# Substitutions in a minibinder against anthranilate synthase component 2

The target is anthranilate synthase component 2: MILIIDNYDSFTYNLAQYISELYEPTIVYRSDKVAIEQIKKLKPKAIIISPGPGKPEDAGISINLVETLGPQIPILGICLGHQTIGQVFGAKISLAPILMHGKTSLIFHNKIGLFEDIENPFLATRYHSLIIENSNLPELLNITAWTSDGLIMGIEHTYYKHIQGIQFHPESILTEPGKQLLENFLKKYVI

We start from this minibinder: MEKKTYEEVKEAAVKLFKEHGAEELIEILDKLDGPKELEFKDGNIVEFFDEDGELIYAIIRRKQ

Predicted complex (target, then binder):
Amino acid sequence: MILIIDNYDSFTYNLAQYISELYEPTIVYRSDKVAIEQIKKLKPKAIIISPGPGKPEDAGISINLVETLGPQIPILGICLGHQTIGQVFGAKISLAPILMHGKTSLIFHNKIGLFEDIENPFLATRYHSLIIENSNLPELLNITAWTSDGLIMGIEHTYYKHIQGIQFHPESILTEPGKQLLENFLKKYVI
Amino acid sequence: MEKKTYEEVKEAAVKLFKEHGAEELIEILDKLDGPKELEFKDGNIVEFFDEDGELIYAIIRRKQ
Repeated sequence: MILIIDNYDSFTYNLAQYISELYEPTIVYRSDKVAIEQIKKLKPKAIIISPGPGKPEDAGISINLVETLGPQIPILGICLGHQTIGQVFGAKISLAPILMHGKTSLIFHNKIGLFEDIENPFLATRYHSLIIENSNLPELLNITAWTSDGLIMGIEHTYYKHIQGIQFHPESILTEPGKQLLENFLKKYVI
Repeated sequence: MEKKTYEEVKEAAVKLFKEHGAEELIEILDKLDGPKELEFKDGNIVEFFDEDGELIYAIIRRKQ
């Protein structure tokens, strides 16, 4: 089964519906209502960390699960989840130069892994005030996607490649390749 | 206020899963902790709530 950690995001069920079409069963668990031992008991094949308000410290179990389970279990972090992954591995999270509230941006990418067979660039929805800073990015993290002005839109762990983060929203209808990106994650790292 | 036991909620969920042809979800319930209530939504979503009415988790099945 696939576990989605819900950070109280308004669109979590859109994400869950996309995942459930690709893999069953799917469980959505509120990030402040679950413990690591419960997640271990579930034995998920992958974990997806949802978008949500605030900063990584506000994301319930999300920091702890990336730290403790990330080496063994594939993790995809989306928006807040992406920032949580970045922070766990030593990246700085700061204010974005421009607040994005449901607008699209062109996303450039590395054409491999999560981005295999994805149009380059593609349009994606962004909903965030925070970003992972590019300056002094830890060597534990690789950049997989970016905007034309150099904002980080995707990361992966250098060694645990199954740890993937994206700043944009694949669950948005305006992110045309969004479902394909989710399918690539599952096919590449989970199966 | 009367608290439902995990076993009472589990029994209700098992019954609902069998009625909707979703028996594959029963195994997952054995791995989940103590919800108080459940609600079926859109035929493919089952939500579980705590005593304060806050969502704990949902199980999403593939629509048939």

All structures and binding changes described here are predicted by computation, and none has been measured.

1. Our first step, K31F/L32P/L55E, ranks lower than the starting design, which remains the reference, the best design so far. The substitutions put an aromatic ring at the end of the binder's second helix, a proline just after it, and a charge in a later loop. Neither design can be placed reliably on the target, so contacts cannot explain the difference.

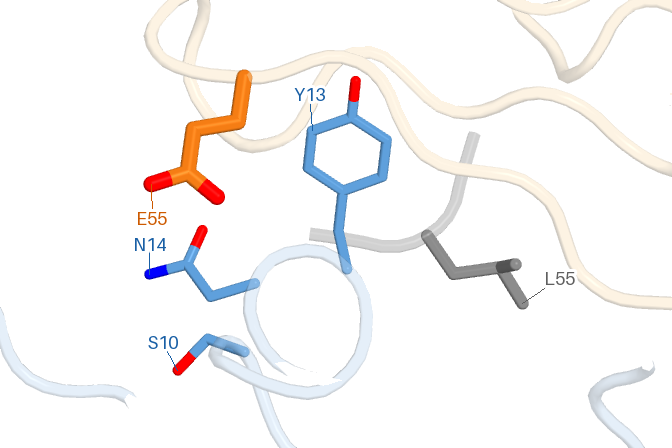
Binder substitution L55E is shown with target Ser10, Tyr13 and Asn14, the old side chain in gray, the new one in orange and the target residues in blue. In every panel, a dashed line is a polar contact in that particular model; some don't hold up in repeat predictions, and the text doesn't count them.

2. With D33L/E47A, predicted binding is reduced. Two acidic side chains become nonpolar, one in the loop after the binder's second helix and one in its second strand. The binding mode is still uncertain, and we keep the starting design.

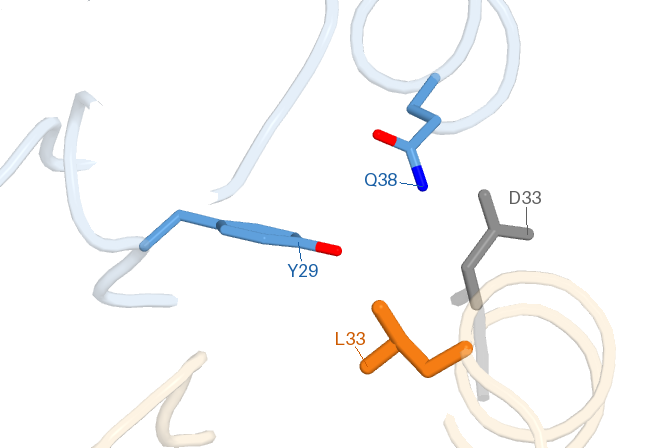
Binder substitution D33L is shown with target Tyr29 and Gln38.

3. D33S/I60V is predicted to boost binding and becomes the reference. Now we have an interface to examine. Binder Ser33 hydrogen-bonds to target Gln38. Val60, in the binder's third strand, rests against target Tyr13 and Ala16 and pairs its backbone with that of target Thr26. Valine favors strands and serine offers an uncharged hydrogen-bonding group, so either might help, but we cannot separate their effects.

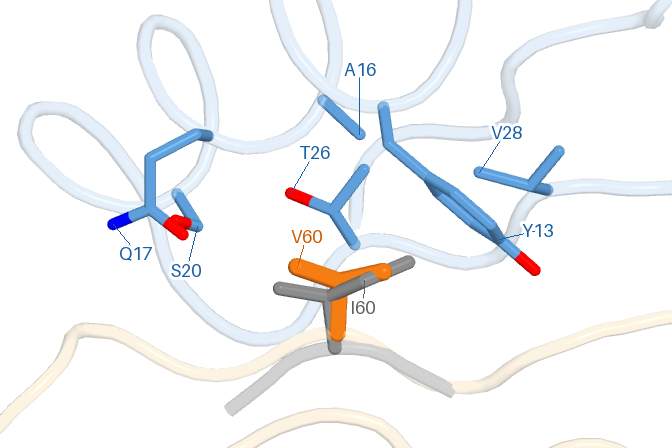
Binder substitution I60V appears with target Tyr13, Ala16, Gln17, Ser20, Thr26 and Val28.

4. Next comes L25I/I45N, which ranks lower. In the binder's second strand, Ile45 lay against target Tyr13, whereas the polar asparagine only grazes it. In the second helix, residue 25 moves from target Pro25 to Met1 and Ile27. Binder Ile28 also loses target Pro25, binder Lys31 loses Leu42, and binder Asn44 loses its hydrogen bond to Gln17. Poorer nonpolar cover and a shifted helix may both contribute.

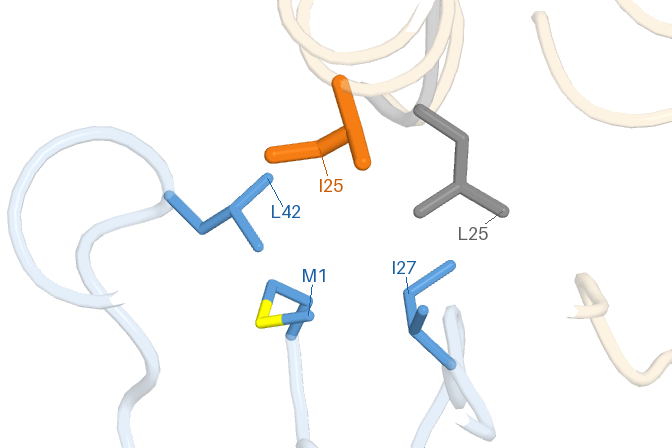
Binder substitution L25I is shown with target Met1, Ile27 and Leu42.

5. I28M/Y57P/I59V is predicted to diminish binding sharply. In the reference, binder Ile28 sits against target Pro25 and Ile27, while in the third strand Tyr57 meets target Tyr29 and Ile59 brushes target Thr26 and Ile27. The variant no longer has a dependable placement. Proline is a natural suspect, since it lacks an amide hydrogen and tends to disrupt strands, but it is not tested alone.

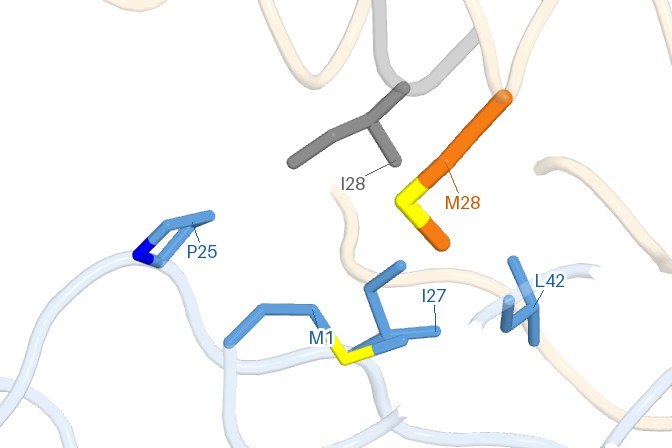
Binder substitution I28M appears with target Met1, Pro25, Ile27 and Leu42.

6. T5S/I28Y/R61F ranks far higher, and all three substitutions are carried forward. On the binder's second helix, Tyr28 reaches target Met1 and Ile27, where isoleucine met Pro25 and Ile27. Binder Ser33 gains a backbone hydrogen bond to target Tyr29. In the third strand, Phe61 gives up arginine's salt bridge to target Glu24 and only skims Ser20, while binder Arg62 leaves target Glu21. Binder loop residue 5 has no lasting contact in either form. The broader ring at 28 and the new hydrogen bond may outweigh the losses, though the credit belongs to the set.

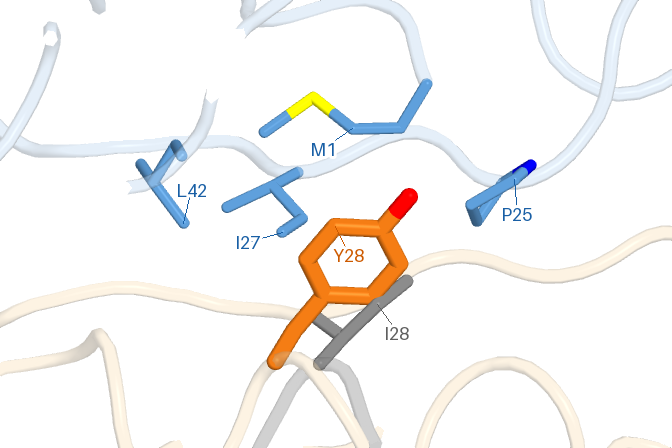
Binder substitution I28Y is shown with target Met1, Pro25, Ile27 and Leu42.

7. For Y28V/Y57V, predicted binding is greatly reduced. Binder Val28 loses target Met1 and Ile27 and scarcely reaches Leu42, although binder Val57 still meets target Tyr29. Binder Ser33 loses its hydrogen bonds to that tyrosine, and binder Lys31 leaves target Leu42. New contacts, from binder His20 to target Glu24 and from binder Phe61 to target Pro25, suggest that the binder settles into a different, less favorable position.

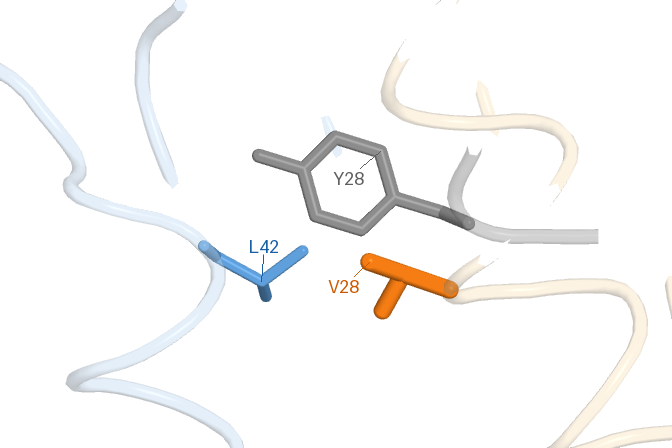
Binder substitution Y28V is shown with target Leu42.

8. Y28A/Y57F ranks far below the reference. Alanine, too, fails to reach target Met1 and Ile27, and binder Lys31 and Ser33 suffer the same losses as in step 7. Binder Phe57 keeps both the ring and its contact with target Tyr29. That points toward the small side chain at 28 as the shared problem, although both steps also remove the hydroxyl at 57.

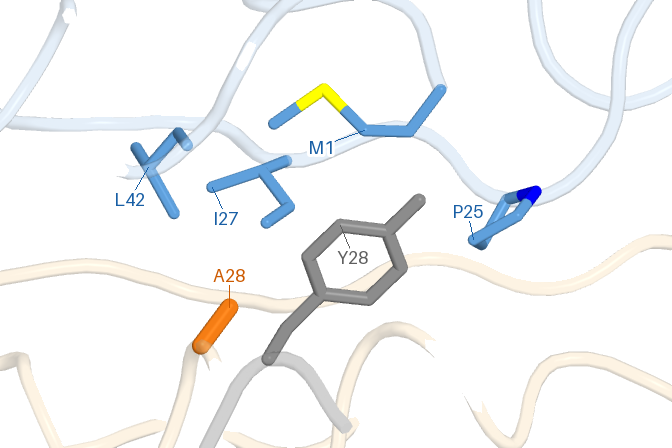
Binder substitution Y28A appears with target Met1, Pro25, Ile27 and Leu42.

9. With K31L/G34E, predicted binding is improved, giving us a new reference. At the end of the binder's second helix, residue 31 contacts target Leu42 both before and after, but leucine is plausibly a better partner for it than the flexible, charged lysine. Binder loop residue 34 makes no persistent contact either way, though it could act indirectly.

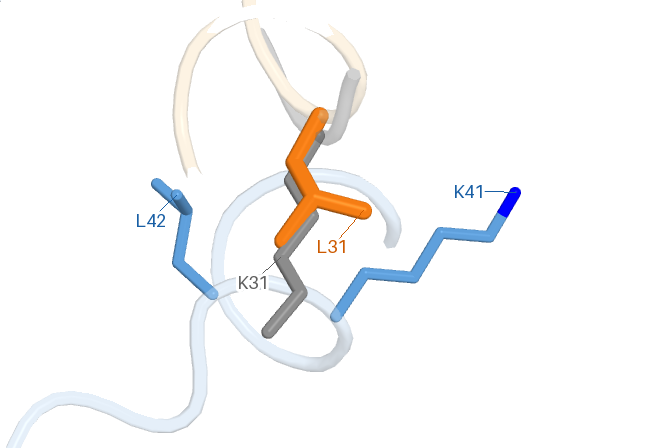
Binder substitution K31L is shown with target Lys41 and Leu42.

10. L32N/A58G ranks far lower. Leu32, in the loop after the binder's second helix, nestled among target Ile27, Tyr29 and Leu42, and asparagine holds none of them. In the third strand, Gly58 keeps the backbone pairing with target Val28 but lacks the methyl group that touched target Tyr13. Binder Ser33 loses hydrogen bonds and binder Ile56 leaves target Tyr29, while binder Val60 and Arg62 gain contacts. Lost nonpolar packing is a likely cause, perhaps compounded by glycine's flexibility.

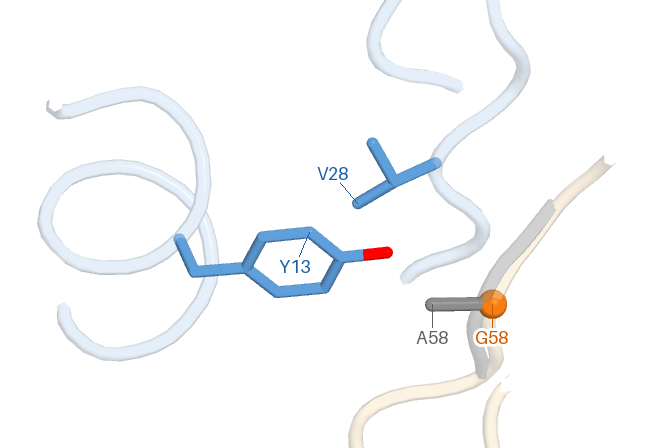
Binder substitution A58G is shown with target Tyr13 and Val28.

11. The combination K4M/Y28I/L31F is predicted to diminish binding. Binder Ile28 only brushes target Pro25, Ile27 and Leu42, in place of tyrosine's firmer contact with Met1 and Ile27. Binder Phe31 retains target Leu42, and binder loop residue 4 still has no stable partner. Looser packing along the helix may be responsible, but that could arise from either 28 or 31.

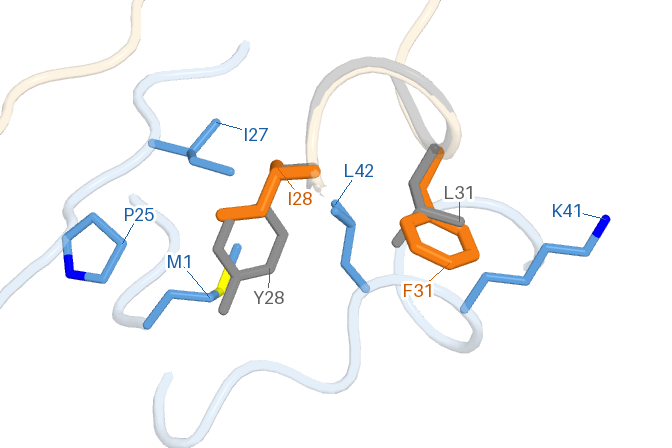
Binder substitutions Y28I/L31F appear with target Met1, Pro25, Ile27, Lys41 and Leu42.

12. Y28W/S33W/A58N ranks below the reference. Binder Trp28 keeps target Met1 but trades Ile27 for Leu42. Binder Trp33 lies against target Tyr29 and Gln38 and adds a hydrogen bond to the backbone of target Lys33, while dropping serine's side-chain bond to Tyr29. Binder Asn58 keeps its strand pairing but shifts its packing from target Tyr13 to Val28, and binder Glu47 also lets go of Tyr13. Perhaps uncovering that tyrosine costs more than the larger side chains gain.

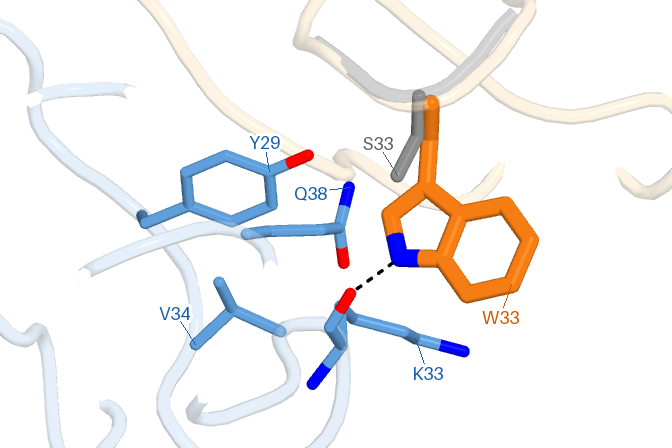
Binder substitution S33W is shown with target Tyr29, Lys33, Val34 and Gln38.

13. After Y57M/R62Q, predicted binding is reduced. Binder Met57 touches target Ile27 as well as Tyr29, and binder loop residue 62 moves from target Tyr23 to Glu24. The second helix gains contacts with target Leu42 and Gln38, yet binder Leu32 loses target Ile27, Tyr29 and Leu42. The cost may therefore lie at a residue that was never substituted.

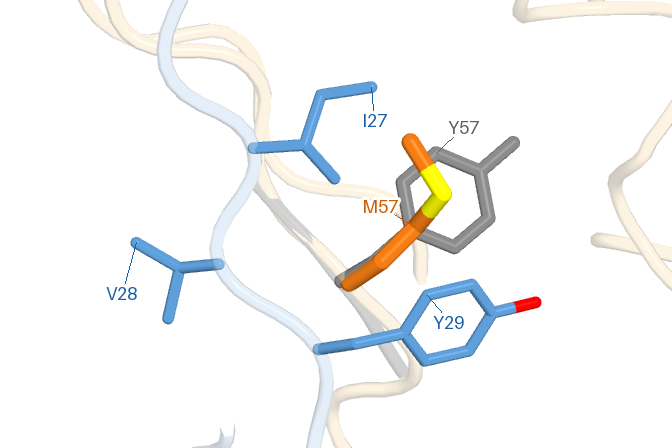
Binder substitution Y57M is shown with target Ile27, Val28 and Tyr29.

14. Y57M/F61N is predicted to diminish binding greatly. Binder Met57 retains target Tyr29, but binder Leu32 again loses its partners, suggesting that Tyr57 helps to seat it. Gains by binder Leu31 at target Gln38 and binder Val60 at target Tyr13 apparently do not compensate. Binder Asn61 only grazes target Ser20 and Pro25, so its contacts do not explain why the drop exceeds that in step 13.

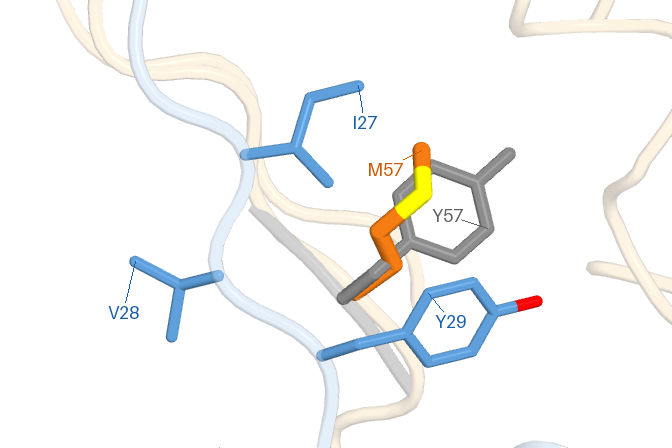
Binder substitution Y57M appears with target Ile27, Val28 and Tyr29.

15. E37A/L38I ranks higher and takes over as the reference. Both positions lie in the binder's first strand, and neither has a sustained contact with the target before or after. An effect on the binder's own fold is possible, but the contacts offer no explanation.

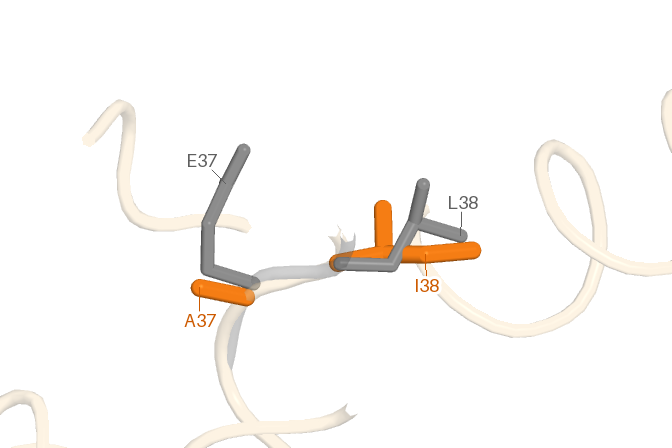
Binder substitutions E37A/L38I are shown, with no target residue near enough to draw.

16. Y28I/E54Y leaves predicted binding essentially unchanged, and the reference stays. Binder Ile28 keeps target Ile27 but gives up Met1 and Pro25, while binder loop residue 54 loses a faint contact with target Lys33. Unless Tyr54 compensates in some unseen way, isoleucine can serve at 28 here, which cautions us against crediting step 6 to tyrosine alone.

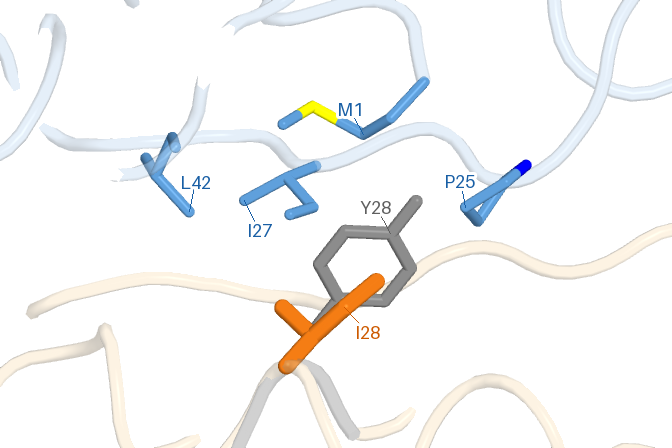
Binder substitution Y28I is shown with target Met1, Pro25, Ile27 and Leu42.

The best design overall comes from step 15. It carries T5S/I28Y/K31L/D33S/G34E/E37A/L38I/I60V/R61F, ranks far higher than the start, and has a confidently predicted interface.

Its sequence is: MEKKSYEEVKEAAVKLFKEHGAEELIEYLDLLSEPKAIEFKDGNIVEFFDEDGELIYAIVFRKQ

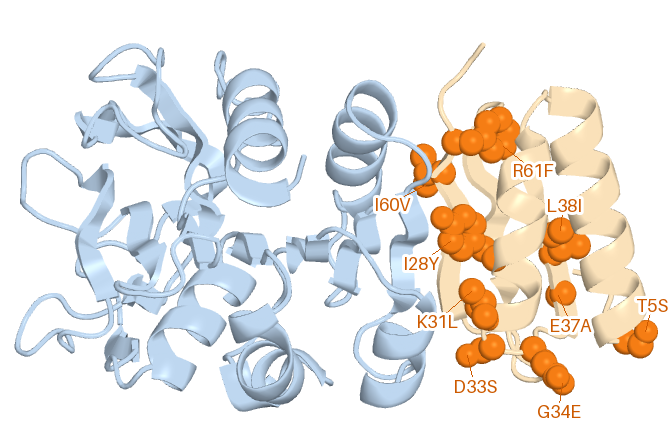
The final complex is shown with the target in pale blue, the binder in pale orange and the side chains that differ from the start as orange spheres.

So what does this target want from a binder? Every step changed several residues, so our reading of single positions is an inference. First, the predictions favor an intact strand, with binder Ile56, Ala58 and Val60 pairing backbone to backbone with target Arg30, Val28 and Thr26. Compact nonpolar side chains suit 58 and 60, which face target Tyr13 and Ala16, and binder Ile45 and Glu47 also cover Tyr13. At binder 57 they favor tyrosine against target Tyr29, since every variant that replaced it ranks lower.

Second, they favor nonpolar cover for target Met1, Pro25, Ile27 and Leu42, supplied by binder leucines at 25, 31 and 32 and by tyrosine at 28, where isoleucine is sometimes tolerated. Polar contacts complete the site: binder Ser33 bonds to target Tyr29 and Gln38, and binder Asn44, Asp50 and Arg62 meet target Gln17, Lys33 and Glu24, respectively.

The predictions disfavor designs with proline or glycine in the pairing strand, small side chains at binder 28, or asparagine in place of the nonpolar residues at 32, 45 and 58. They also give no support for extra bulk, whether phenylalanine at 31 or tryptophan at 28 and 33.